# A helical minibinder against Dialister ribonuclease H

The target is ribonuclease H from Dialister: MQRKNFKTSAKKKYYIVKKGKNPGVYYNWPDCQKQVQGFPGAVYKGFVTREEAEAWYGKPVKEASHAPVLAPKKEIPDIRKQEVLYPPHIHPLDNSILSYNGVSMALSLPEELTIYTDGSCLVNPDGPGGFAAVFLSCEGKELLTLTGGEPSSTNNRMELRAAYEALKLADDGTVHTISFHTDSKYLQQAFTKGWVEKWKKNGWKTVQGTPVLNRDLWTAIDGFMERHRILFQWVKGHVGTRYNELCDRLAKEEAKDHR

The starting binder has 87 residues: MKREEARKAYREYDKFMRKNPNASFEEKLKKAEEIWKKILKGNEEDRELMMEVKDEIIKNFDKMSDGKKQRLIRLLIAFAIALKRKR

Co-folded model of the target and the binder:
């Protein structure tokens, strides 16, 4: 029997908190983080296998699911008007992601995803806009592109729509780990400068007490991101430049289709 | 299938939706069927598969959420594109 040769790091599925707010076993980083963040002298560790976790913990550990499922939650509000009139298009690049089993048709995305997004308008504001996303496996296999647009928008709104539509497509009832890539400073600053955290606490309002711009897309994006493990990749490698350029070209093509 | 051909197919569906914003699910499905038949012209095995998928959707229609129904139409067109790419 040939030995397996793994070149990517295995995903940790078990987190043990020995000292923290609530010591115990956790099955994802965000739940563990809640227990150790801001706790002086926290003692915790993540593991790939149940056996490794049990050895370190010294106590029984329940088996984690290979494909964790989402807990039932309130429906994420959609941007219904644009979704009905200007739905995005799915362009398969890998035929194995779409299947029919004699009962239902399914889009089968891998647990670990890499997603690149971009969006722009031909005239900003109030001109035709387009957006695109490219989905890859963690090994770099091109899975699909997702594209769309609308006749009158802004650059920032199209950047958000790219993220929204990509996350909505990925939100399939299982938890995904998503390496998320965008050139959008608007998206980057909202998360790196803590705008989203602040807005969640103040009801999505500006300092003047008015609703934040693009509140509908922001609240939906935040809801999807809470369901999944999002790893923002703000620093590009060589491969990232190629896919950012592809998304830019696809978004501009879609904007032209909405003139 | 070339990307531009796929875009043309999706633009045909988008035009239908803009002209018919209150179209029933049955009308949307009939439009998608027109589109996938064009995509799969000359490939009767794939057309028969798409008709089988359509028939199962109709059997299960009442059990689907509105969100699932709308997503499903886009997936049908995507599935036809994927079948054509195999050829």
């Amino acid at each position: 029997m040939q030995r397996k040769n793994f070149k990517t790091s295995a995903k940790k599925k078990y987190y043990i908190v020995k000292k923290g707010k609530n010591p115990g076993v956790y099955y994802n980083w965000p739940d563990c983080q809640k227990q150790v963040q801001g706790f002086p002298g926290a003692v915790y560790k993540g593991f790939v296998t149940r056996e490794e976790a049990e050895a370190w913990y010294g106590k029984p550990v329940k088996e984690a699911s290979h494909a964790p499922v989402l807990a039932p939650k309130k429906e994420i509000p959609d941007i219904r008007k644009q979704e009905v009139l200007y739905p995005p298009h799915i362009h398969p690049l890998d035929n194995s992601i779409l299947s029919y089993n004699g009962v239902s048709m399914a889009l089968s995305l891998p647990e670990e995803l890499t997603i690149y997004t971009d969006g722009s308008c031909l005239v900003n504001p109030d001109g035709p806009g387009g957006f695109a996303a490219v989905f890859l496996s963690c090994e770099g296999k091109e899975l699909l592109t997702l594209t769309g647009g609308e006749p009158s928008s802004t650059n920032n709104r199209m950047e958000l729509r790219a993220a929204y539509e990509a996350l909505k497509l990925a939100d399939d009832g299982t938890v995904h780990t998503i390496s998320f890539h965008t050139d959008s400073k608007y998206l980057q600053q909202a998360f790196t400068k803590g705008w989203v955290e602040k807005w969640k606490k103040n009801g999505w309002k500006t300092v003047q007490g008015t609703p934040v711009l693009n509140r509908d897309l922001w609240t939906a994006i935040d809801g999807f991101m809470e369901r999944h493990r999002i790893l923002f990749q703000w620093v590009k490698g060589h491969v990232g430049t190629r896919y950012n350029e592809l998304c830019d070209r696809l978004a501009k093509e879609e904007a032209k289709d909405h003139r | 299938m070339k990307r531009e051909e796929a875009r043309k197919a999706y633009r045909e569906y988008d035009k239908f939706m803009r002209k018919n914003p209150n179209a029933s699910f049955e009308e949307k499905l009939k439009k998608a069927e027109e589109i996938w038949k064009k995509i799969l012209k000359g490939n009767e095995e794939d057309r028969e598969l798409m008709m089988e998928v359509k028939d199962e959707i109709i059997k299960n229609f009442d059990k689907m959420s509105d969100g699932k129904k709308q997503r499903l139409i886009r997936l049908l067109i995507a599935f036809a594109i994927a079948l054509k790419r195999k050829r």

The site centres on the target's strand residues H89 to L93, together with a largely hydrophobic patch around L98, Y100 and M105 and an acidic helix bearing E253, E254 and D257. Binder helix 1 meets the strand and the acidic helix, helix 3 lies against the patch, and helix 4 spans patch and strand.

Every structure and effect here is a computational prediction, unconfirmed by experiment. Each mutant is compared with the parent, meaning the best design up to that point.

## Helix 4 and the hydrophobic surface

The V53I + L75F + I81D mutant is predicted to bind far more weakly than the parent. In the parent, binder V53 rests on target Y100 and M105, L75 on M105 and L107, and I81 on P92. The mutant cannot be placed reliably. Crowding the patch or putting a charge against proline could each be responsible.

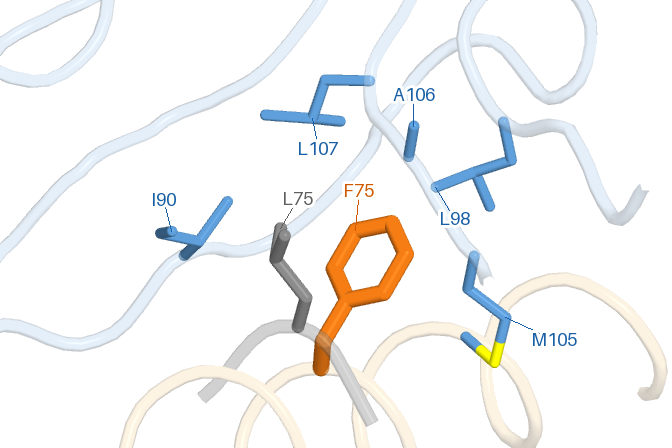
Binder L75F near target L98, M105 and L107, with the old side chain gray, the new one orange and target residues blue. Here and below, any dashes link polar atoms that lie close in one sampled model; only those that persist from model to model count as bonds in the text.

Introduced into the binder, Q70N + R71Y improves predicted binding, and this mutant becomes the parent. Position 70 has no persistent target contact either way. Binder R71 hydrogen-bonds to the backbone of target L169, whereas Y71 packs against that leucine, a reasonable partner for an aromatic ring. Elsewhere, binder E52 gains a hydrogen bond to target Y100. The tyrosine is not tested alone, so the credit belongs to the pair.

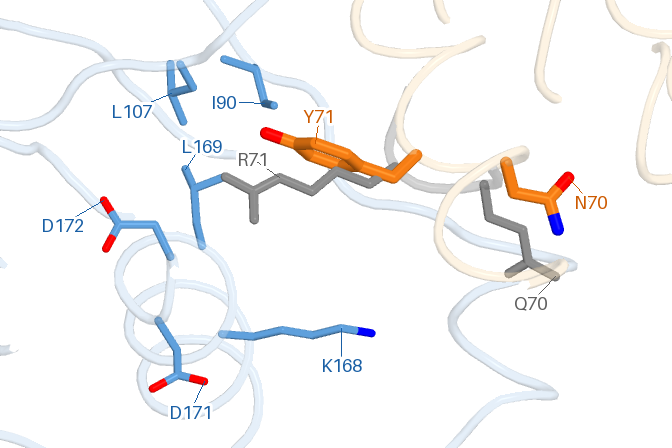
Binder R71Y and Q70N, with target I90, L107, K168 and L169.

R74E + A78K + R85K seems to diminish modelled affinity sharply. The parent's R74 touches target P87, A78 sits against I90 and P92, and R85 hydrogen-bonds to N95 and the L93 backbone. No dependable pose emerges for the mutant. A lysine may fit poorly in alanine's nonpolar niche, but its effect cannot be separated from the other mutations.

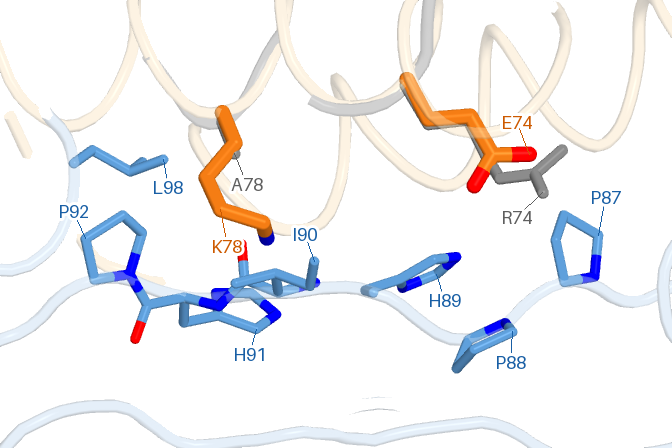
Binder A78K and R74E laid onto the parent's pose, with target P87, I90 and P92.

## Along the target strand to N95

A6Y + R85W likely makes a looser binder than the parent, by prediction. Binder A6 only grazes target H91, while Y6 lies against both H91 and P92. W85, however, keeps no stable contact, giving up arginine's hydrogen bonds to target L93 and N95. The added packing apparently does not repay the losses.

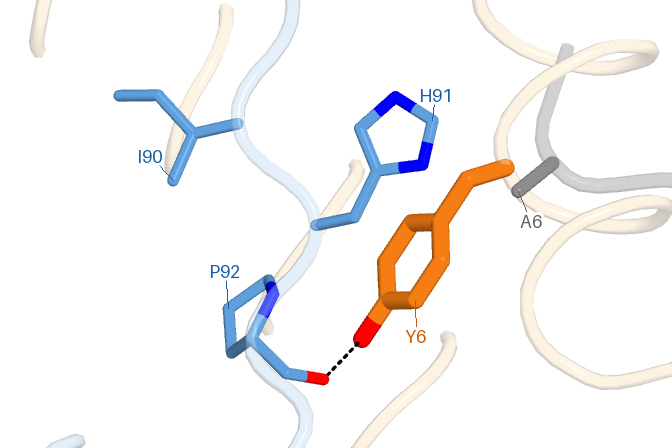
Binder A6Y beside target I90, H91 and P92.

Checked in silico, Y10F + N70Y + R85K looks like a major downgrade. Binder F10 still touches target H89 and I90, but lacks the hydroxyl that bonds to the I90 backbone. K85 trades arginine's contacts for a bond to the target's P92 backbone. Y70 reaches target R80, P87 and K168 and hydrogen-bonds to E165, yet these additions do not rescue the combination.

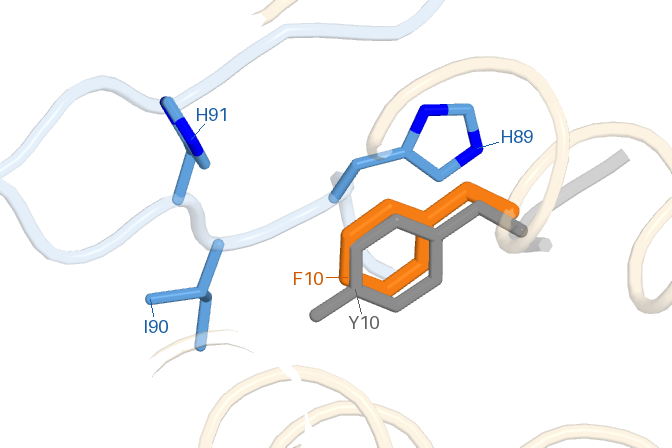
Binder Y10F beside target H89, I90 and H91.

The A78G + R85K mutant's predicted engagement with the target fades markedly. Without its methyl group, binder position 78 hardly reaches target I90 and P92, and K85 merely brushes L93, with arginine's hydrogen bonds gone. Both mutations thin the contact with the strand, and glycine may also destabilize the helix.

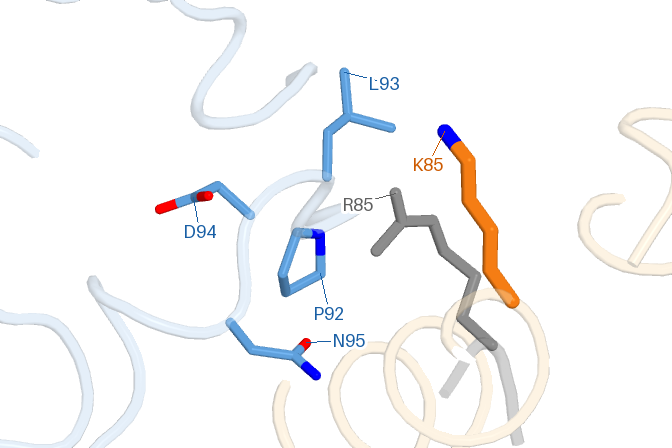
Binder R85K with target P92, L93, D94 and N95.

For M17K + R85E, computed binding is far weaker than the parent's. Binder position 17 only skims target V84 as either residue. E85 finds a hydrogen bond to target H91 but abandons L93 and N95. A carboxylate cannot donate to a backbone carbonyl as arginine can, which may explain part of the loss.

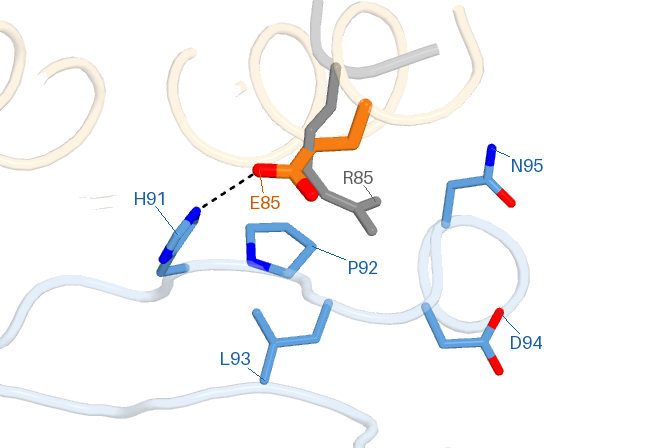
Binder R85E with target H91, L93 and N95.

On its own, K86Q improves predicted binding, and it is carried forward. Both lysine and glutamine lie against target N95, and the backbone of binder A82 now hydrogen-bonds to that asparagine. The neutral side chain may let the end of helix 4 settle more favorably, though its own contact reveals little.

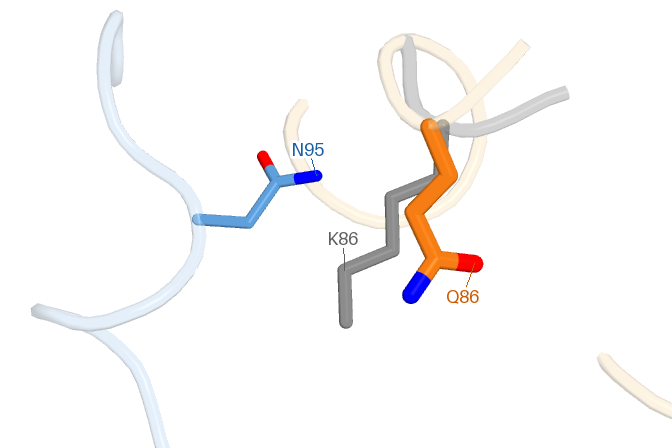
Binder K86Q beside target N95.

Y10L + A78I + R85K appears to cut predicted affinity steeply, and the pose shifts. Binder L10 retains target H89 but loses the bond to the I90 backbone. I78 touches target P92 as well as I90, and K85 bonds to the P92 and L93 backbones. Reaching L93 from position 85 is evidently not enough in this combination.

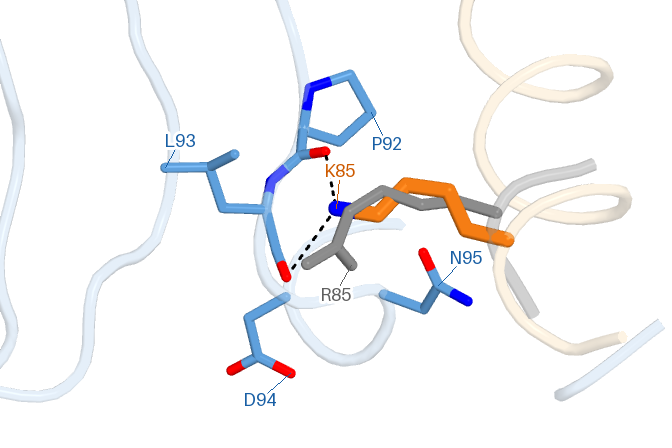
Binder R85K against target residues P92 to N95.

## Between the strand and the patch

Y10L + L75F is expected to make a much looser binder than the parent. The parent's Y10 lies along target H89, I90 and H91, while L75 rests on L98 and M105. The mutant alters both contact areas at once and has no trustworthy pose from which to apportion the loss.

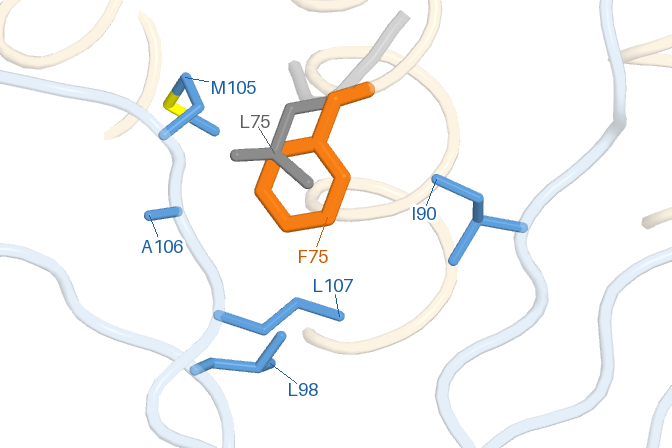
Binder L75F with target I90, L98, M105 and L107.

In silico, Y10N + N70V + L75Y looks like a downgrade. Binder N10 keeps only target H89 and loses the backbone bond. V70 picks up target P87, and Y75 leaves L98 to spread over I90, M105, L107 and L169. That packing may cushion the loss of Y10, and it suggests that position 75 can accommodate a ring in some settings.

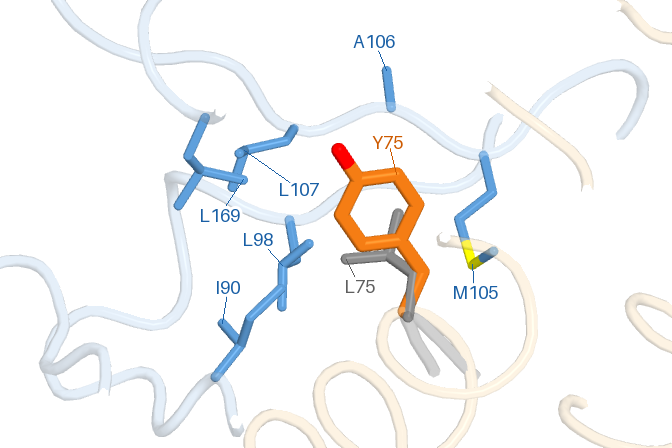
Binder L75Y with target I90, M105, L107 and L169.

## Helix 1, the strand and the acidic helix

With Y10L alone, modelled engagement falls away sharply. Binder L10 touches only target H91, losing H89 and I90 along with the backbone bond. The pose shifts, and binder R7 loses its salt bridge to target D257. This isolates position 10 and suggests that tyrosine's ring and hydroxyl together hold helix 1 in register.

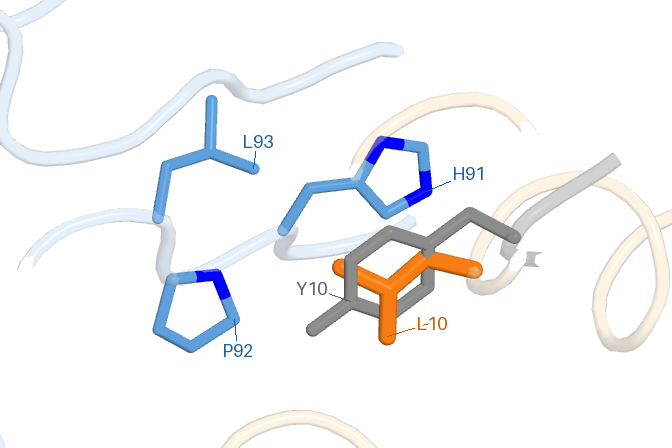
Binder Y10L, with the parent laid onto the new pose, beside target H91, P92 and L93.

The D14N mutant's predicted binding is weaker than the parent's. Binder N14 keeps the hydrogen bond to target H89, but its packing moves from H89 to P87. A carboxylate may be the better partner for histidine, although so small a change in contacts does not settle the cause.

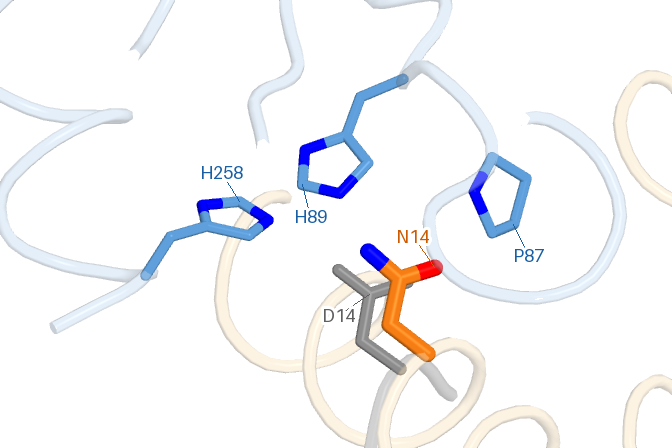
Binder D14N with target P87, H89 and H258.

Introduced together, R7N + R11F + M17V improve predicted binding and are kept. Both binder arginines give up salt bridges to target D257. Instead, N7 hydrogen-bonds to target H91 and E254, and F11 nestles against H89, D257 and H258. V17, like the methionine, scarcely meets target V84. Bridging the strand and the acidic helix may matter more than matching charge, though none of these mutations is tested separately.

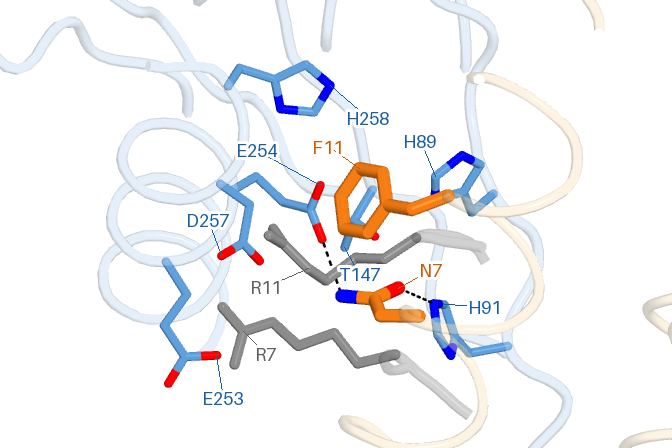
Binder R7N and R11F with target H89, H91, E254, D257 and H258.

## The interface as a whole

The best design carries R7N + R11F + M17V + Q70N + R71Y + K86Q and is predicted to bind far better than the start: MKREEANKAYFEYDKFVRKNPNASFEEKLKKAEEIWKKILKGNEEDRELMMEVKDEIIKNFDKMSDGKKNYLIRLLIAFAIALKRQR

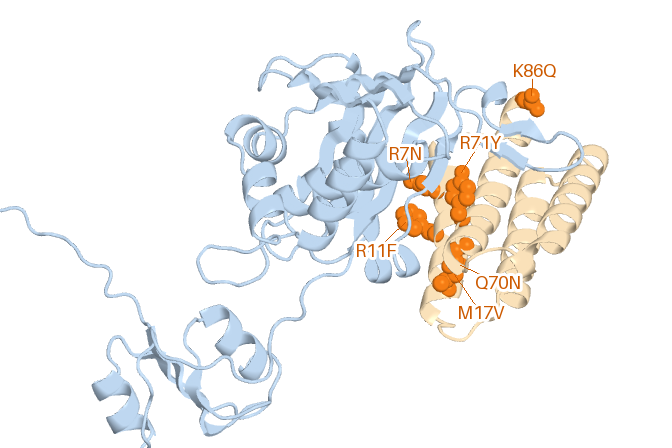
The final complex, with the target pale blue, the binder pale orange and side chains that differ from the start as orange spheres.

The predictions favor a binder that hydrogen-bonds to the target strand's backbone, through Y10 to I90 and R85 to L93. The evidence for Y10 is direct. Every mutant replacing R85 also fares worse, though always alongside other mutations. Binder A78 supplies a small nonpolar contact with the strand, while V53, L75 and F79 cover the hydrophobic patch.

Around this core, the predictions favor aspartate at binder position 14 and glutamine at 86 and, within their tested combinations, asparagine at 7 and aromatic rings at 11 and 71. They argue against replacing Y10 or R85, even conservatively, and against the tested combinations that alter A78, enlarge L75 or put a charge at 81.